User: The target is an HPr family phosphocarrier from Eubacteriales, with this sequence: MKEEVNGMSKKEIIVSNVSEEHNNPIAELVQVACRFDSEIILESDNRRINAKSIMGIMAFNPSKGMTVNIEANGEDEQEALVAMEKFLVCE

The starting design is an antibody Fv: VH: QITLKESGPTLVKPTQTLTLTCTFSGFSLSTVDLYISWIRQPPGKALEWLASITYADFTTNNPSLKSRLTVTKDTSKNQVVLTMTNMDPVDTATYYCARILSIRPHGDPFDVWGQGTLVTVSS VL: DIQMTQSPSSLSTSVGDRVTITCRASQGIFKILAWYQQKPGKAPKLLIYAASRLQSGVASRFSGSGSGTDFTFTISSLQPEDVATYFCQQLISYPATFGQGTKLEIK

Predicted complex (target, then binder):
Amino acid sequence: MKEEVNGMSKKEIIVSNVSEEHNNPIAELVQVACRFDSEIILESDNRRINAKSIMGIMAFNPSKGMTVNIEANGEDEQEALVAMEKFLVCE
Amino acid sequence: QITLKESGPTLVKPTQTLTLTCTFSGFSLSTVDLYISWIRQPPGKALEWLASITYADFTTNNPSLKSRLTVTKDTSKNQVVLTMTNMDPVDTATYYCARILSIRPHGDPFDVWGQGTLVTVSS
Amino acid sequence: DIQMTQSPSSLSTSVGDRVTITCRASQGIFKILAWYQQKPGKAPKLLIYAASRLQSGVASRFSGSGSGTDFTFTISSLQPEDVATYFCQQLISYPATFGQGTKLEIK
Repeated sequence: MKEEVNGMSKKEIIVSNVSEEHNNPIAELVQVACRFDSEIILESDNRRINAKSIMGIMAFNPSKGMTVNIEANGEDEQEALVAMEKFLVCE
Repeated sequence: QITLKESGPTLVKPTQTLTLTCTFSGFSLSTVDLYISWIRQPPGKALEWLASITYADFTTNNPSLKSRLTVTKDTSKNQVVLTMTNMDPVDTATYYCARILSIRPHGDPFDVWGQGTLVTVSS
Repeated sequence: DIQMTQSPSSLSTSVGDRVTITCRASQGIFKILAWYQQKPGKAPKLLIYAASRLQSGVASRFSGSGSGTDFTFTISSLQPEDVATYFCQQLISYPATFGQGTKLEIK
């Protein structure tokens, strides 16, 4: 269920088999995020990271079964949120 | 006021292990959005990134040097330690520690640098 | 690894002149590019991040532009204190990589 709070779009997802479905999932996820002008935040277990940070994504280490909140804020926030979800759920 | 300072030996013999300490103040590495990195600069040459460490002890090392590098931290002392094995004269460089503040929506620049410490590897 | 290639390698020009330095990445890095100033014997100083955003406390004569693979750094009117080496840096992926630098001198 997509939710908008304070001029942003949010969605909760469960990460799929990203290590099996993507060749270099960490680097590819950062590149997906960097296509968009919006700020993109990933959150899990009170950890919030900038999705455009390669070090942040590596430390976050999105893995199968992990519950992640995706937040996007900006002019292209809807497109950003969709692209981030598609990547993490492997669609 | 945010500061970083490198300390350790300035002369090391070939094959020895180098240990450098970055001591920082004005911030805590326990903040989830801060990273400390080690970068070196051989005399007259380009900067080379060596390694980074997060508050959660996640580290990443330059693949070209990965087996030689270990980065650890001691948050109680506000210190990050670089260990580099099997030093060689080509490793002579000024070694810097630098901070990344990752909460910026615009990527991860190195926004604050230490003054650097020259390490010479010579017989 | 992403190679960062700067041009020119050195530049000698006069106070008041406009200075332009270019940086090319070997593959797309979007706008995840920073510019640094390094004076002899000193640590690098961040001037510009995200290709075009000016770091706090940096003089407005410095600017940057570009995205993808081609980036430009400009000093609108060269001052004597701008004698330094300037270099670009990417961190879209590890390892972080730096340009080899452009040494700027005054005639």

How does it sit on the target?

Expert: All structures and outcomes here are computed predictions, judged at the interface, and none is measured. H: and L: mark the antibody's heavy and light chains, each numbered sequentially, while target residues have no prefix.

The light chain covers a helical stretch, with L:F30 against Q31, C34 and R35, and L:I32 and L:I92 also meeting C34. On a hydrophobic helical patch, L:L91 touches I54, H:Y35 and H:S52 touch M55, and H:F58, H:T60 and L:Y94 gather around M58, with H:F58 also reaching A59. In CDR-H3, H:P105 rests against E39 and H:D108 hydrogen-bonds to S53.

User: Does H:G107D favour binding or disfavour it?

Expert: Neither, the predictions suggest. This CDR-H3 glycine only grazes N50 and K52, and aspartate grazes just N50. Contacts appear elsewhere, with H:Y35 meeting G56, H:I103 meeting I41, and the backbones of H:S102 and N50 hydrogen-bonding, but they bring no clear advantage. The start remains the working design.

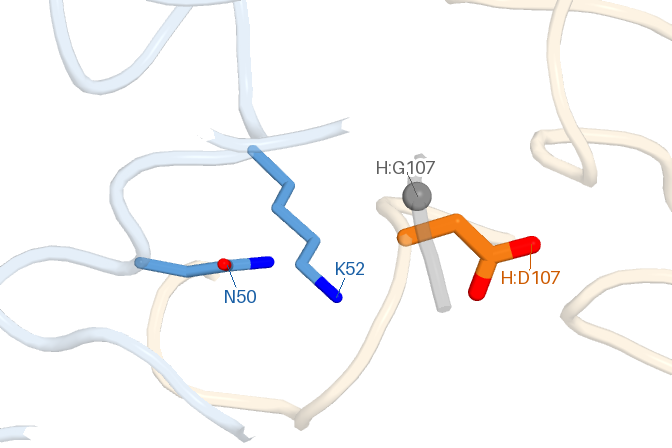
H:G107D is shown with N50 and K52, with the old side chain in gray, the new one in orange and target residues in blue. Throughout, dashed lines are the polar contacts of just the one model drawn; a bond that most other predictions lack is treated as absent in the text.

User: Is binding stronger or weaker with H:S52L?

Expert: Weaker, as modelled. Serine and leucine at this CDR-H2 position both touch M55, but H:T60 loses its contact with M58. Although leucine suits methionine chemically, its bulk may unsettle the neighbouring packing. The serine stays.

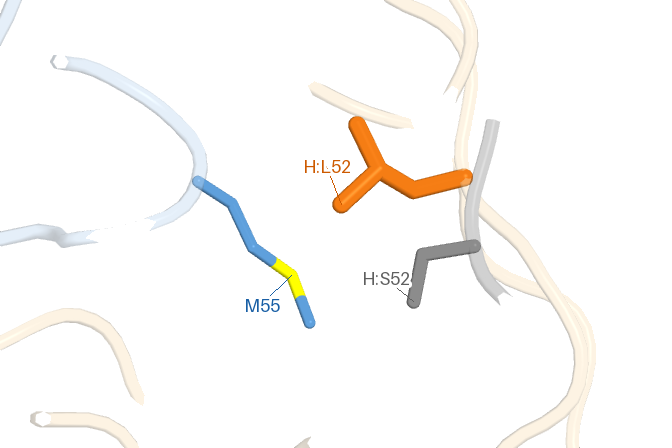
H:S52L is shown beside the target's M55.

User: Where does H:G107Y stand relative to the working design?

Expert: Behind it in predicted binding. Glycine lies at the edge of N50 and K52, whereas the tyrosine cannot be placed reliably, so contacts offer no explanation. The change is dropped.

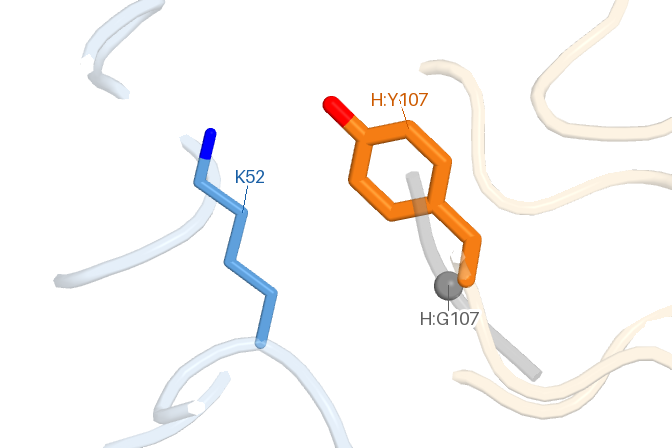
H:G107Y is shown with the target's K52.

User: Should H:Y35M be avoided?

Expert: Not necessarily; it is predicted to be neutral. Methionine lies against M55 just as the CDR-H1 tyrosine does, which suggests that this contact does not require an aromatic ring. The working design is unchanged.

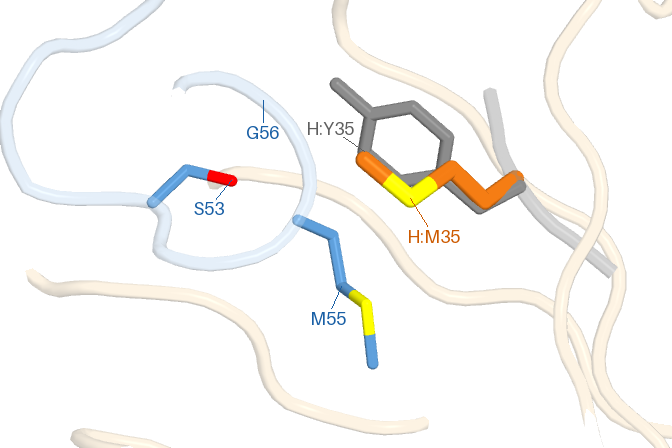
H:Y35M is shown with the target's S53, M55 and G56.

User: Would L:S93L disrupt binding?

Expert: No, it is expected to enhance it. In CDR-L3, serine only skims I54, while leucine settles against the helical A27. A larger nonpolar side chain plausibly covers alanine's methyl group better than a short polar one. CDR-H3 may contribute too, as H:I103 now meets R48, and H:H106 touches E39 and hydrogen-bonds to K52. This becomes the working design.

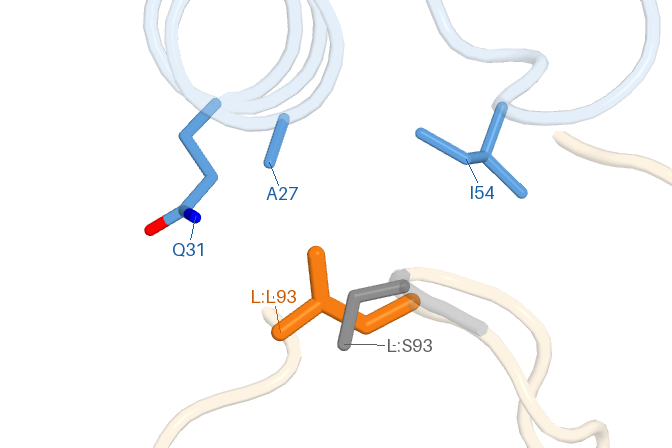
L:S93L is shown with the target's A27, Q31 and I54.

User: Is L:I92L favourable or unfavourable for binding?

Expert: Favourable, by prediction. Isoleucine at this CDR-L3 position touches C34, and leucine keeps that contact while adding Q31, about a helical turn away. The side chains are the same size, so shape is the likely reason: leucine branches farther from the backbone and may lie along the helix more easily. The change is carried forward with L:S93L.

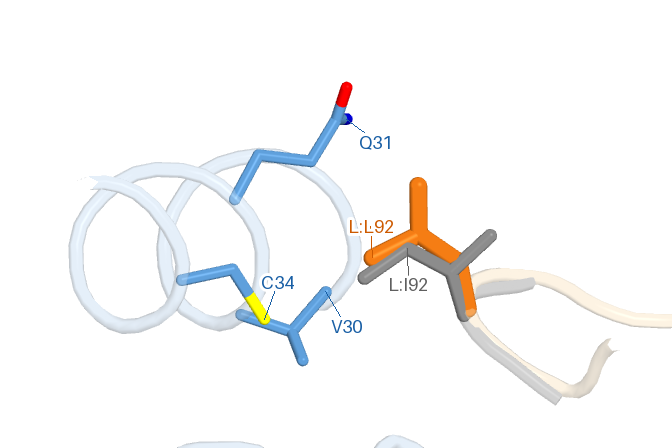
L:I92L is shown with the target's V30, Q31 and C34.

User: Which word fits binding with H:I103T+L:F30I, stronger or weaker?

Expert: Weaker, according to the predictions. In CDR-L1, isoleucine retains the phenylalanine's contacts with Q31 and C34 but misses R35. In CDR-H3, H:I103 brushes N50, while threonine makes no lasting contact. Losing the broad ring beside the arginine may matter, but the effects of the two changes cannot be separated. Neither is kept.

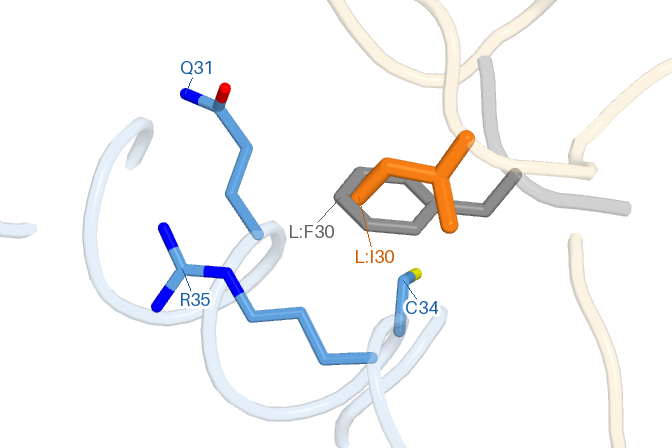
L:F30I is shown with the target's Q31, C34 and R35.

User: How does H:Y55F compare with the working design?

Expert: It is about level in computed binding. This CDR-H2 tyrosine has only a glancing contact with R47, and without the hydroxyl the ring has no consistent partner. That contact appears to count for little. The tyrosine stays.

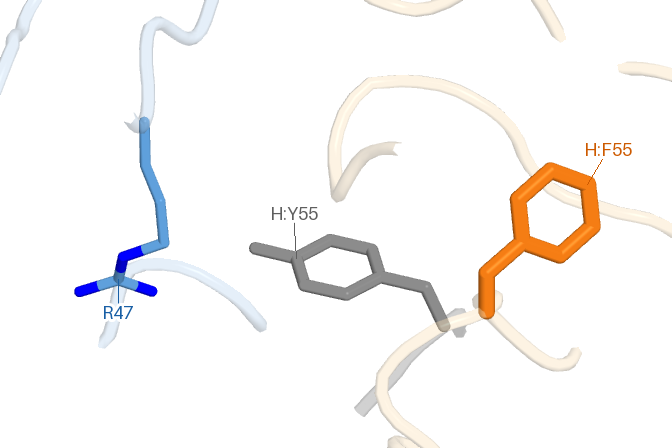
H:Y55F is shown with the target's R47.

User: Is H:F58V a change to avoid?

Expert: Not necessarily; modelled binding is about the same. In the working design this CDR-H2 phenylalanine leans on M58, whereas valine leans on A59. One nonpolar contact seems to stand in for another, and the working design stays as it is.

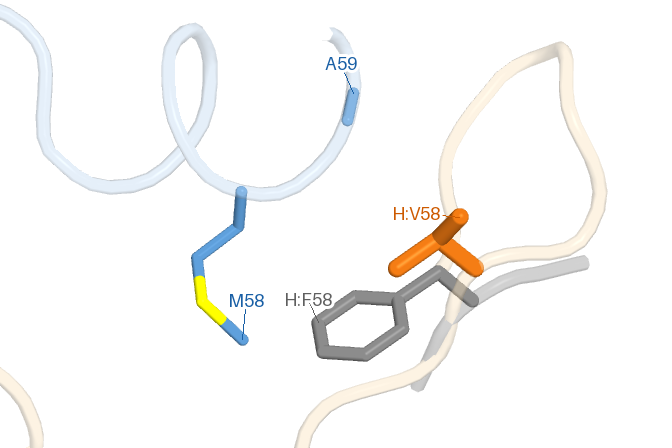
H:F58V is shown with the target's M58 and A59.

User: Would H:G107N disturb binding?

Expert: Yes, predicted binding suffers. Asparagine replaces glycine's faint contacts with a hydrogen bond to N50. The H:S102 backbone also bonds to N50, and H:R104 gains a salt bridge with E39. These gains do not explain the result, and neither does size alone, since the similarly sized aspartate is neutral in the starting design. The glycine is retained.

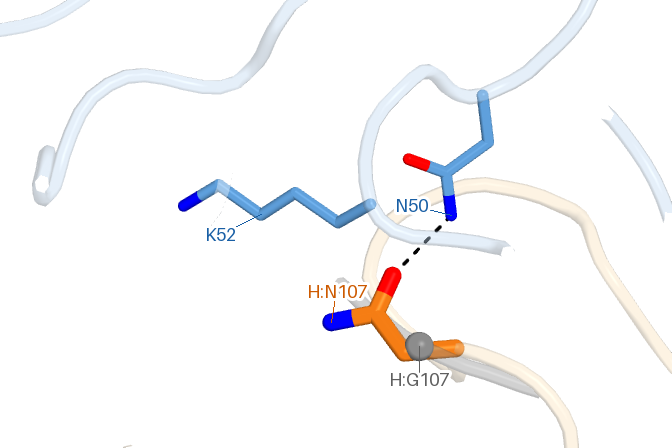
H:G107N is shown with the target's N50 and K52.

User: Does H:F58V+L:I32Q favour binding or disfavour it?

Expert: It favours it, as computed. Valine again trades M58 for A59. In CDR-L1, glutamine preserves isoleucine's contact with C34 and adds a hydrogen bond to the backbone of K52, in a target loop. The H:H106 backbone also gains a bond to N50. Because H:F58V alone is neutral in the same working design, L:I32Q probably drives the gain, perhaps because its amide can pair with a backbone group as isoleucine cannot. Both changes are carried forward.

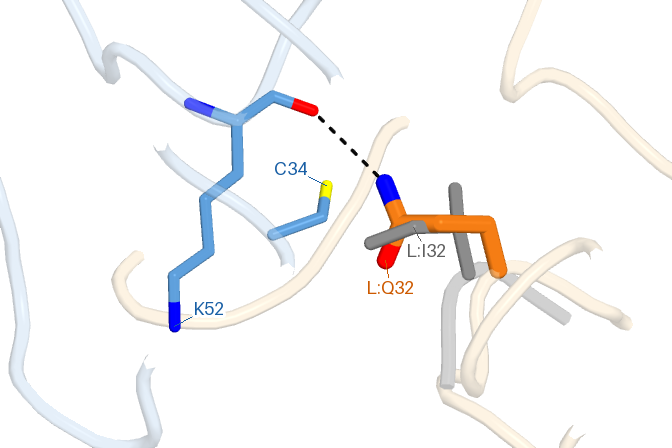
L:I32Q is shown with the target's C34 and K52.

User: Is the L:L92G design a stronger or weaker binder?

Expert: Much weaker, by prediction. Leucine's packing against Q31 and C34 disappears, leaving a glycine that scarcely reaches V30. CDR-H3 is affected as well: H:R104 loses its contact with N50 and its hydrogen bond to the R48 backbone, and the H:P105 backbone loses its bond to K52. The leucine may therefore both cover the helix and steady the wider interface. It stays.

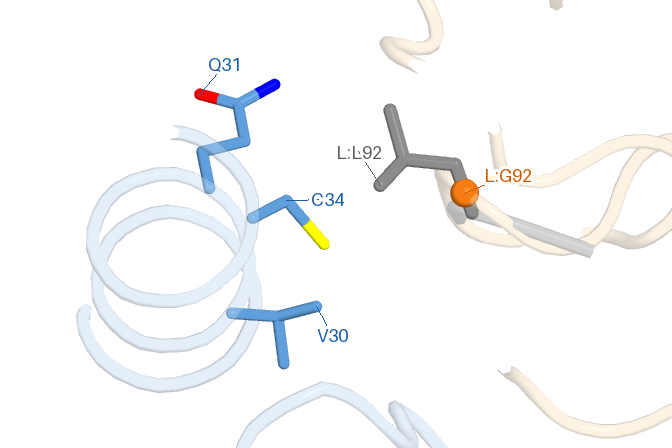
L:L92G is shown with the target's V30, Q31 and C34.

User: Where does H:D108I+L:Y94V stand against the working design?

Expert: Behind it in modelled binding. Isoleucine in CDR-H3 cannot make aspartate's hydrogen bond to S53 and finds no stable contact. In CDR-L3, valine keeps tyrosine's contact with M58 and adds I54. Elsewhere H:I103 gains R48, but H:S52 leaves M55, and hydrogen bonds from H:Y35 to the G56 backbone and from H:S102 to N50 vanish. Losing the polar anchor is a plausible cause, though neither change is seen alone. Both are dropped.

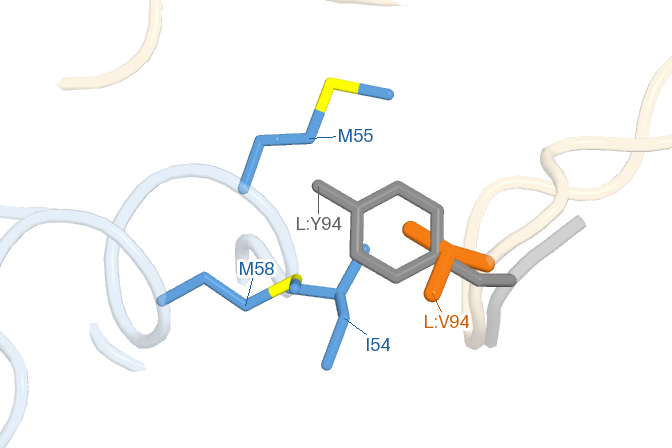
L:Y94V is shown with the target's I54, M55 and M58.

User: Should H:D33S+L:L93I be avoided?

Expert: Yes, binding is predicted to drop. H:D33 in CDR-H1 is marginally in touch with R48, and serine has no steady partner. L:L93 sits against A27 and Q31, which isoleucine only grazes. H:R104 also loses its hold on R48 and N50, and L:L91 loses M55. A poorer fit to the helix, the loss of negative charge near an arginine, or both could be responsible. The working design keeps its residues.

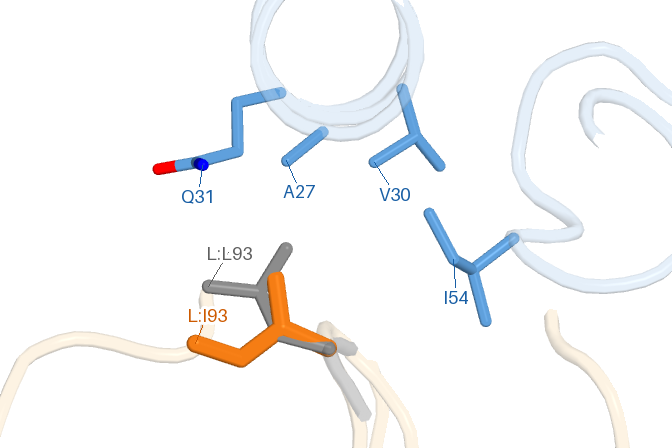
L:L93I is shown with the target's A27, V30, Q31 and I54.

User: Would H:Y35G+H:P109I disrupt binding?

Expert: No, it enhances predicted binding. In the working design H:Y35 lies against M55 and hydrogen-bonds to the G56 backbone, while glycine hardly reaches M55. Neither proline nor isoleucine at H:109, in CDR-H3, holds a target contact.

The surroundings rearrange: H:T54 moves from A59 to M55, H:V58 gains M58, and H:D108 bonds to the I54 backbone, while H:S52 leaves M55 and H:T60 leaves M58. Removing a bulky ring or a rigid proline may let the loops settle differently, but neither change can be credited alone. Both are kept.

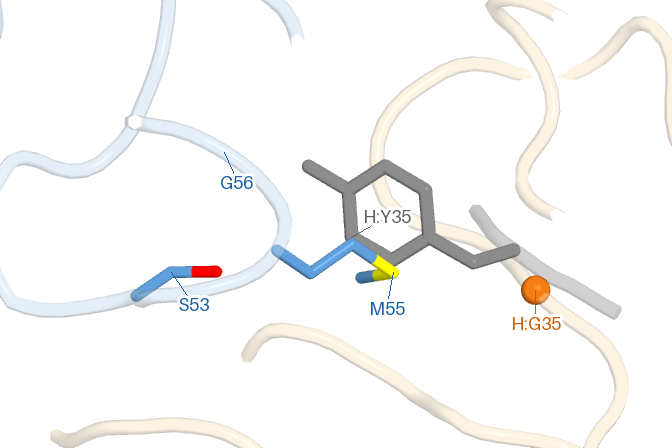
H:Y35G is shown with the target's S53, M55 and G56.

User: Which design is best overall?

Expert: The one carrying H:Y35G+H:F58V+H:P109I+L:I32Q+L:I92L+L:S93L. Its predicted binding is far better than the start's, and its interface is modelled with confidence.

Its sequence is: VH: QITLKESGPTLVKPTQTLTLTCTFSGFSLSTVDLGISWIRQPPGKALEWLASITYADVTTNNPSLKSRLTVTKDTSKNQVVLTMTNMDPVDTATYYCARILSIRPHGDIFDVWGQGTLVTVSS VL: DIQMTQSPSSLSTSVGDRVTITCRASQGIFKQLAWYQQKPGKAPKLLIYAASRLQSGVASRFSGSGSGTDFTFTISSLQPEDVATYFCQQLLLYPATFGQGTKLEIK

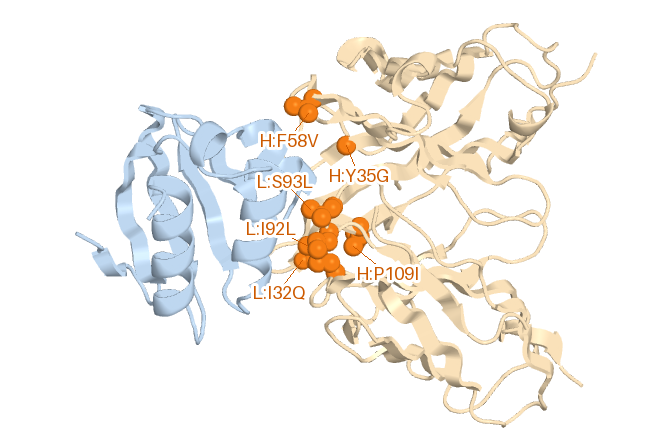
The whole final complex is shown with the target in pale blue, the binder in pale orange and side chains that differ from the start as orange spheres.

User: What does this target want from a binder?

Expert: Along the helical face from A27 to R35, the predictions favour well-fitted nonpolar side chains. The clearest cases are L:L92 against Q31 and C34 and L:L93 against A27, with the ring of L:F30 extending to R35. Glutamine suits L:32 beside C34, although its bond to K52 is absent from the final model.

The patch of I54, M55, M58 and A59 takes largely nonpolar cover from L:L91, L:Y94, H:T54, H:Y55, H:A56, H:V58 and H:I100. Aromatic rings appear dispensable at H:35 and H:58, though glycine at H:35 is supported only together with H:P109I.

The strand and loop from N50 to S53 take hydrogen bonds from CDR-H3. H:S102 and the backbones of H:P105 and H:H106 engage N50 and K52, while H:D108 bonds to S53 and the adjoining backbone of I54 and M55.

Above all, the predictions argue against removing the side chain at L:92. They also disfavour leucine at H:52, tyrosine or asparagine at H:107, and the pairs H:I103T+L:F30I, H:D108I+L:Y94V and H:D33S+L:L93I. They favour a close fit to the helices with the polar anchors preserved, since extra bulk or extra hydrogen bonds alone do not reliably help.